# Reading the interface of a minibinder for a bacterial response regulator

The target is a response regulator transcription factor from Alphaproteobacteria, possibly a single domain of it. Its site is a helix with acidic and hydrophobic side chains, together with neighboring loops.

Target sequence: MPGHHQRVLIVDDDKAVREALEFALRLQGFCVRVYSGGQELLAGGDLDTAGCVIVDDRMPDMDGLELIDQLRRRAIPVPAILMTSHVTDRLQAQAAVAGVQVVLEKPFLENALAASIQTILGAPDCLPGT

Starting design, a 71-residue minibinder: PYFEGLSKKSLRKMAKYFVQAVGGYPPKYQNDENEEENFKYIKKKIRELAKKNPKYRKELEKWLDVLERNQ

On the target, the site runs from D14 to Q28 and extends to the loop that begins around K106. All structures and binding effects here are predicted by computation, not measured. Each variant is made from and compared with the working design, meaning the best one so far.

## 1. F18K

Is F18K a predicted binding upgrade over the starting design?

Prediction: No, it's a large downgrade. F18, in the binder's first helix, rests against target A20, F23, A24 and L27. With lysine, no reliable bound arrangement emerges, probably because burying a charge in this nonpolar patch is costly.

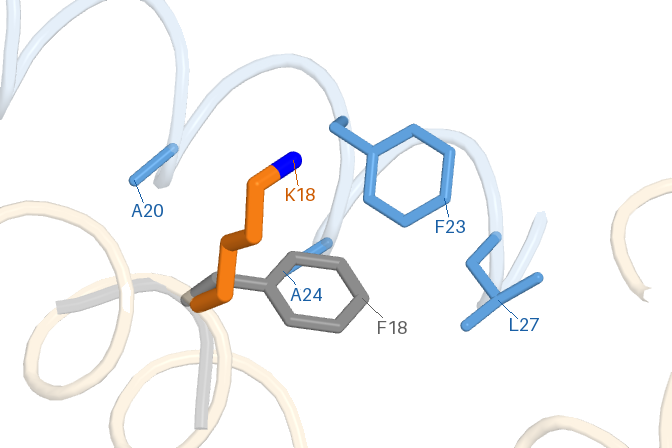
F18K is shown with the old side chain in gray, the new one in orange, and target A20, F23, A24 and L27 in blue. Only one of the repeated predictions is pictured each time, with dashes for its possible hydrogen bonds; the text follows the consensus of the predictions, so the two can differ.

## 2. F18A and L60I

Do F18A and L60I improve modelled binding?

Prediction: No, they make it much worse. Binder F18 and third-helix L60 both meet target F23, and the variant cannot be placed with confidence. Alanine may leave a cavity, but the paired mutations prevent assigning blame.

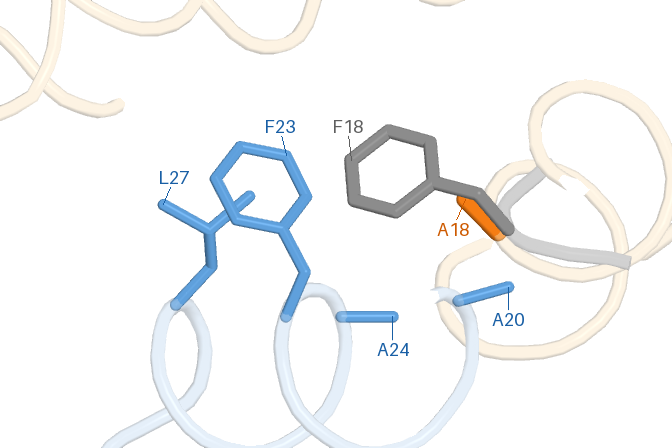
F18A is shown beside target A20, F23, A24 and L27.

## 3. F18E

Does F18E leave predicted binding unchanged?

Prediction: No, it drops sharply. The binder ring's hydrophobic contacts give way to an uncertain complex. Both charges fare badly here, suggesting that the patch needs a nonpolar partner.

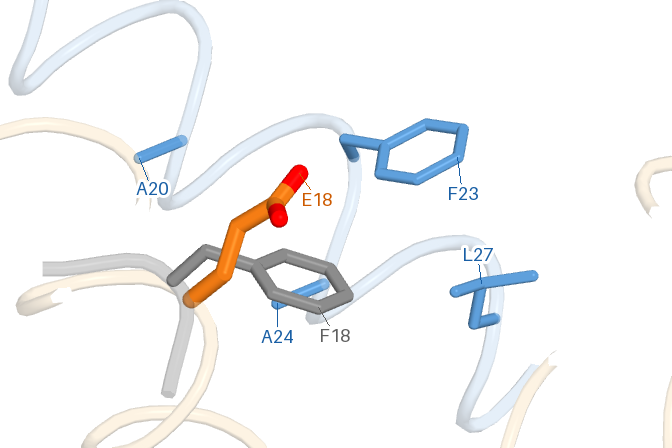
F18E appears with target A20, F23, A24 and L27.

## 4. G5D and F18S

How does computed binding shift, if at all, with G5D and F18S?

Prediction: It shifts far downward. Binder loop residue G5 only grazes target K15 beforehand, and the variant has no dependable placement. A small polar serine seems a poor substitute for the binder's F18 ring, though G5D may contribute.

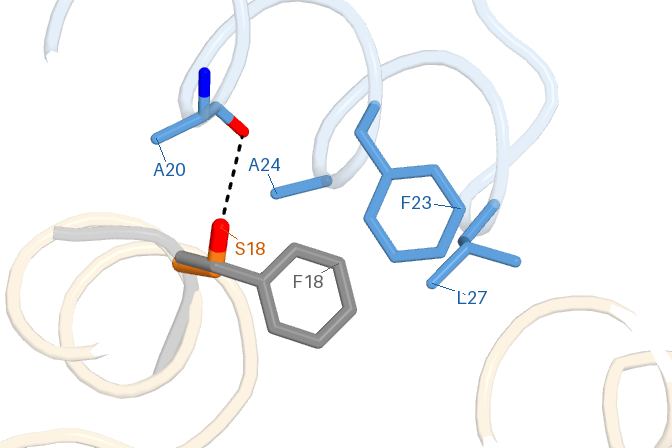
F18S is drawn near target A20, F23, A24 and L27.

## 5. A21G and L49A

If built, would the A21G and L49A variant be expected to outbind the working design?

Prediction: Probably not; it would fall short. Binder position 21 keeps its backbone hydrogen bond to target Q28, and second-helix position 49 still skims target L27. Despite some new contacts elsewhere, binder F18 loses target A20, and binder Y56 loses its hydrogen bond to target R26. Glycine may loosen the first helix, or alanine may weaken the binder's core.

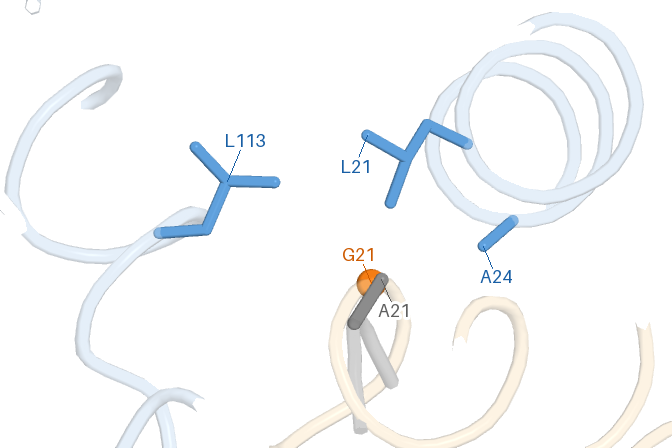
A21G is shown with target L21, A24 and L113.

## 6. Y2F and Y56L

Are Y2F and Y56L an upgrade for predicted binding?

Prediction: No, they're a downgrade. In the binder's loops, F2 keeps target E19 and F23 but loses E22. Binder L56 retains target L27 while giving up F23 and the hydrogen bond to the R26 backbone. Either mutation could be responsible.

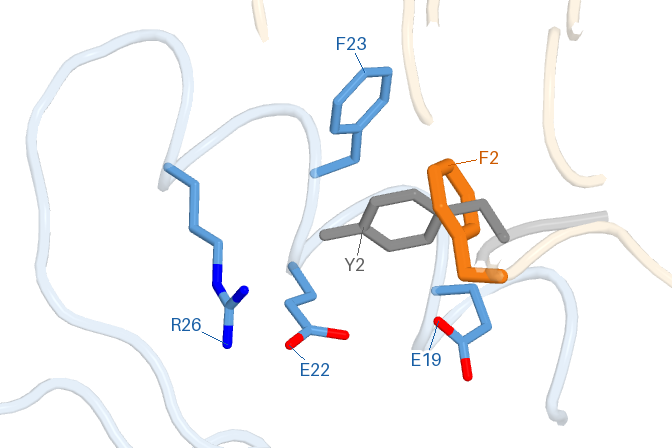
Y2F appears beside target E19, E22, F23 and R26.

## 7. K13Y

Does K13Y improve computed binding?

Prediction: No, it makes it worse. K13, in the binder's first helix, forms a salt bridge with target D14, whereas tyrosine leans on target V17. That contact, plus a new one between binder Q30 and target L109, apparently cannot replace the charge pair.

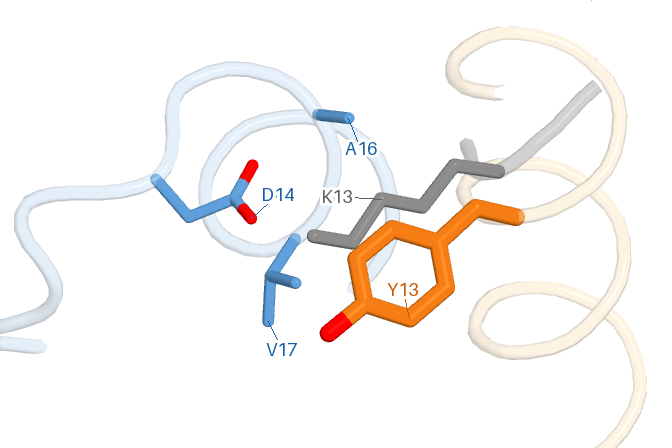
K13Y is drawn with target D14, A16 and V17.

## 8. N53D

Does N53D leave modelled binding unchanged?

Prediction: Yes, essentially unchanged. This binder loop position eases away from target L27, while binder Y56 gains contact with target R26. The changes may offset each other or simply matter little. N53 stays.

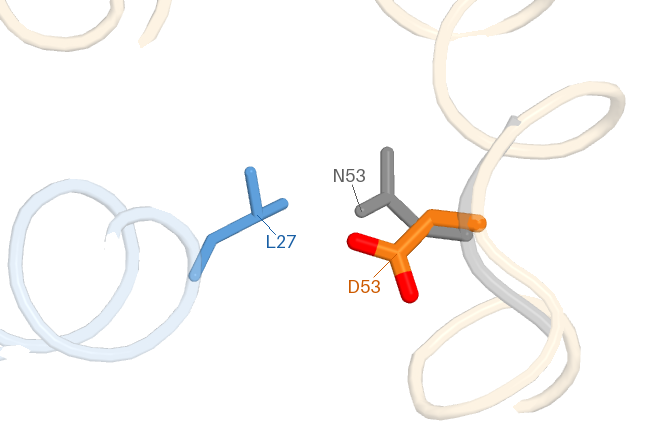
N53D is shown next to target L27.

## 9. F3E and E4Y

Which way, if any, do F3E and E4Y shift predicted binding?

Prediction: It doesn't shift appreciably. These binder loop positions lose their backbone hydrogen bonds to target E19 and K15, respectively. A new salt bridge between binder E59 and target R26 may compensate. Neither mutation is kept.

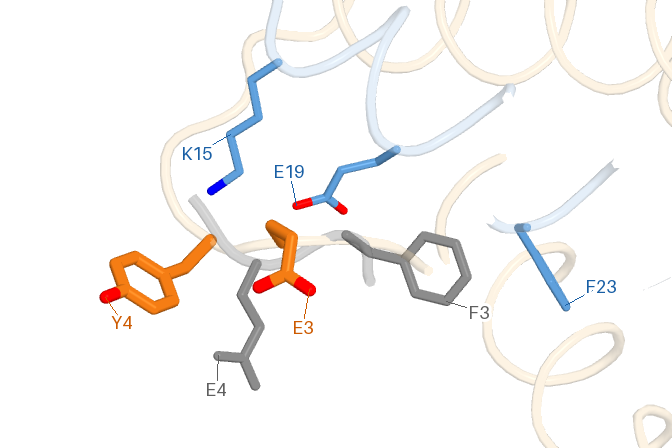
F3E and E4Y appear with target K15, E19 and F23.

## 10. D65E

Assuming the D65E variant were built, would it be expected to bind better than the working design?

Prediction: Probably not; they'd be even. Neither acid at this position in the binder's third helix touches the target consistently, which fits a neutral result. D65 stays.

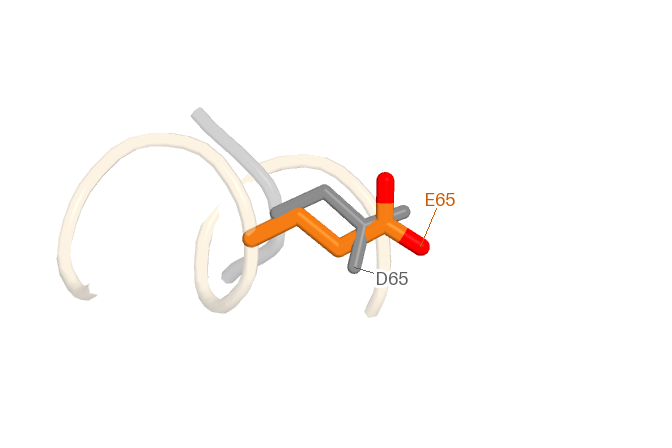
D65E is shown with no target residue close enough to draw.

## 11. Y2V

Is Y2V a predicted binding upgrade over the working design?

Prediction: Yes, it's an upgrade. The binder's tyrosine lies against target E19, E22 and F23; valine meets K15 and E19 and adds a backbone hydrogen bond to E19. Binder P1 now reaches target F23, and binder E59 forms a salt bridge with target R26. The smaller side chain may let the loop settle closer. Y2V joins the working design.

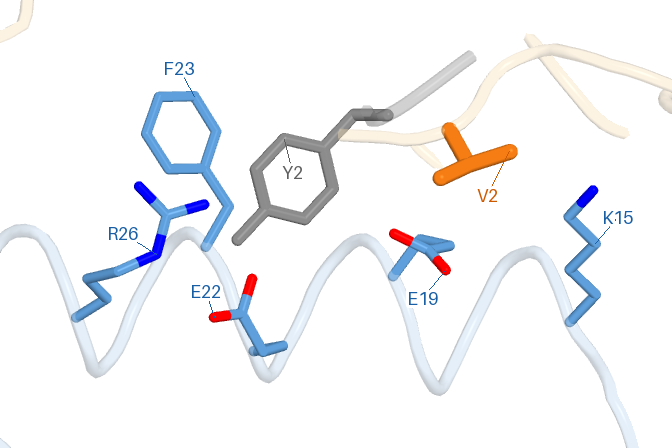
Y2V is drawn among target K15, E19, E22, F23 and R26.

## 12. F18L and L60H

Do F18L and L60H improve modelled binding?

Prediction: No, they make it far worse. In the working design, binder F18 covers target A20, F23 and A24, while binder L60 meets target F23 and L27. The variant yields no trustworthy complex. A smaller side chain, a more polar one, or both may disrupt this hydrophobic cluster.

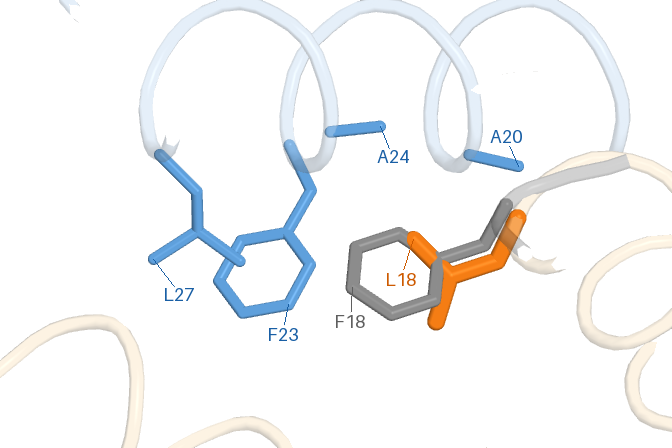
F18L is shown with target A20, F23, A24 and L27.

## 13. Y17A

Does Y17A leave computed binding unchanged?

Prediction: No, it goes down. Y17, in the binder's first helix, spans target V17 and K106, whereas alanine merely brushes target A20 and L21. Binder V2 also loses its hydrogen bond to target E19. Reaching both the target's helix and its loop seems to take a large side chain.

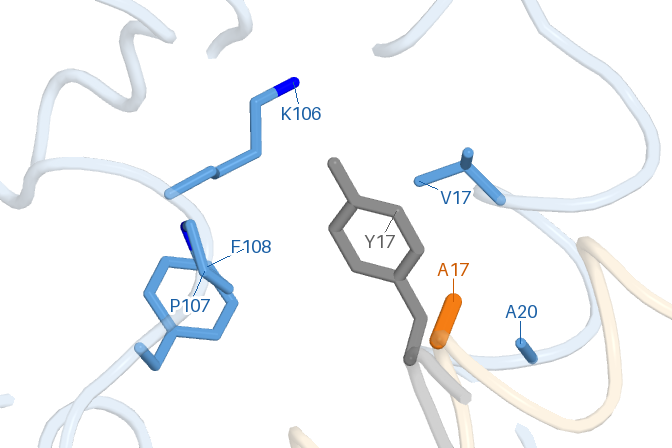
Y17A appears with target V17, A20, K106, P107 and F108.

## 14. F18L

How does predicted binding shift, if at all, with F18L alone?

Prediction: It stays about level. Leucine keeps target F23 and A24, and binder W63 picks up target A20, so another sizable hydrophobic residue seems acceptable. This implicates L60H in variant 12, at least alongside F18L. The working design retains F18.

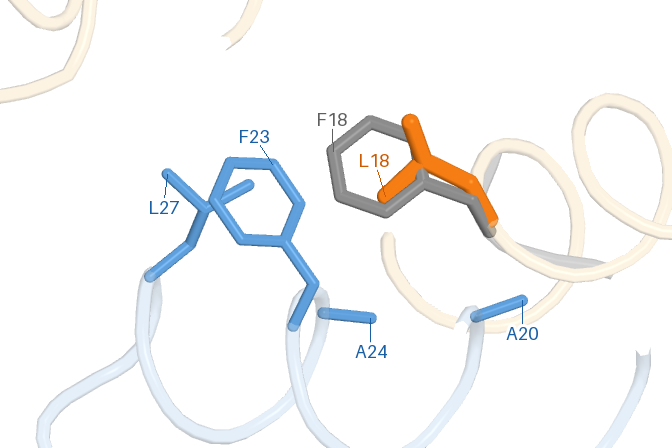
F18L is drawn beside target A20, F23, A24 and L27.

## 15. F18K and V22T

If built, would the F18K and V22T variant be expected to outbind the working design?

Prediction: Probably not; it would fall far short. F18 and V22, both in the binder's first helix, share target A24, and replacing them leaves no convincing bound structure. F18K did likewise alone in variant 1, so threonine's effect is unknown.

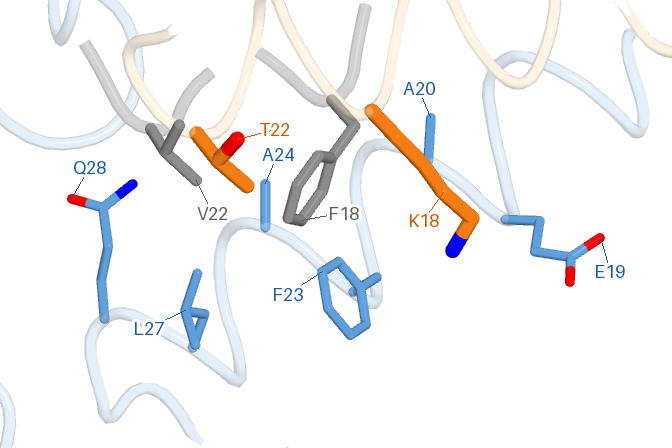
F18K and V22T are shown with target E19, A20, F23, A24, L27 and Q28.

## 16. E59D and W63F

Are E59D and W63F an upgrade for modelled binding?

Prediction: Yes, they're an upgrade. Both positions in the binder's third helix stay against target F23, although the salt bridge to target R26 disappears. Binder K13 and Q20 gain packing against target D14 and F108, respectively. Smaller side chains may allow a closer fit, but neither mutation can be credited alone. Both join Y2V in the working design.

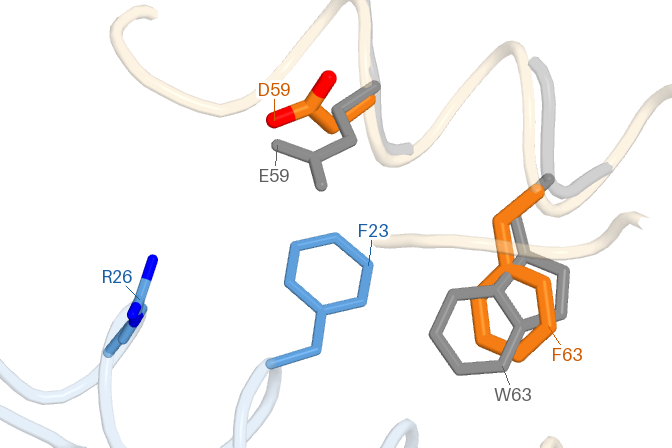
E59D and W63F appear beside target F23 and R26.

## 17. Y56F

Does Y56F improve predicted binding?

Prediction: No, it's roughly neutral. This binder loop residue loses its hydrogen bond to the target's R26 backbone, but its ring still lies against target R26 and L27. The hydroxyl therefore looks dispensable. Y56 stays.

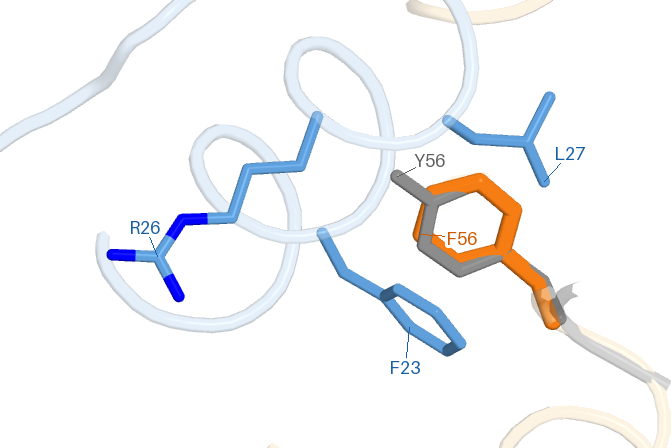
Y56F is drawn with target F23, R26 and L27.

## 18. D59F

Does D59F leave computed binding unchanged?

Prediction: No, it goes down. Either side chain touches target F23, but binder P1 loses that contact, binder L60 loses target L27, and binder V2 loses its hydrogen bond to target E19. The added ring may crowd its neighbors. D59 stays.

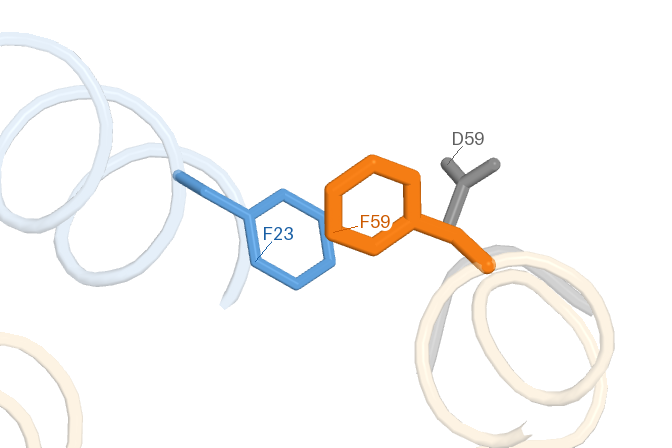
D59F is shown next to target F23.

## 19. A21V and F63Q

How does predicted binding shift, if at all, with A21V and F63Q?

Prediction: It shifts steeply downward. Binder V21 keeps the backbone hydrogen bond to target Q28 and adds contacts with target A24 and F108. However, binder Q63 scarcely reaches target F23, and binder P1 and V2 lose target F23 and E19, respectively. Losing the ring could be costly, or valine could wedge the helices apart. Neither mutation is kept.

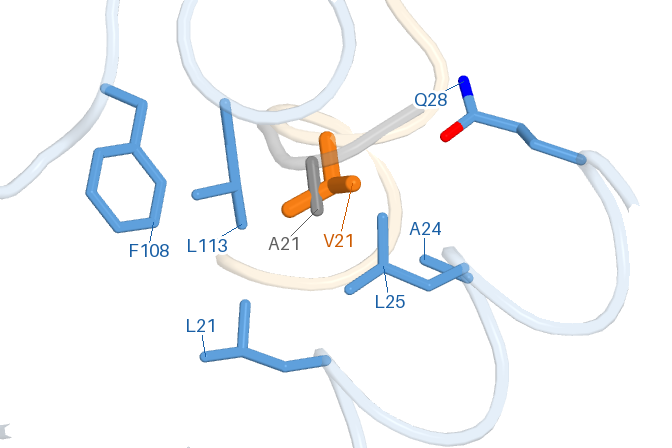
A21V appears with target L21, A24, L25, Q28, F108 and L113.

## The resulting design

Variant 16 is the best overall, carrying Y2V, E59D and W63F. It is predicted to bind far better than the starting design, with a confidently modelled interface.

Final sequence: PVFEGLSKKSLRKMAKYFVQAVGGYPPKYQNDENEEENFKYIKKKIRELAKKNPKYRKDLEKFLDVLERNQ

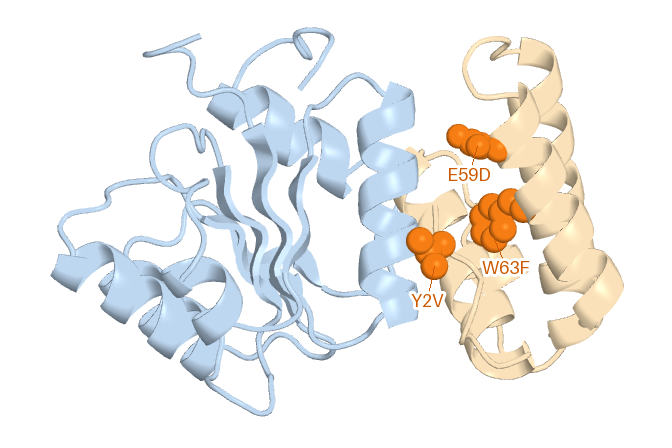
The whole complex shows the target in pale blue and the binder in pale orange, with side chains that differ from the start as orange spheres.

## What this target wants from a binder

The predictions favor hydrophobic cover over target A20, F23, A24 and L27. On the binder, that means phenylalanine or leucine at 18, supported by L60 and aromatic rings at 56 and 63, although the evidence for these supports comes largely from paired mutations.

Around this center, they favor binder K13 for its salt bridge to target D14 and binder Y17 for its reach to target V17 and K106. Compact residues suit the binder near target E19 and F23: valine at 2, and aspartate at 59 together with phenylalanine at 63.

The predictions argue most strongly against a charge at binder position 18. They also disfavor tyrosine at 13, alanine at 17 and phenylalanine at 59. Small residues at 18 and polar ones at 60 or 63 look risky too, though these appear only in combinations.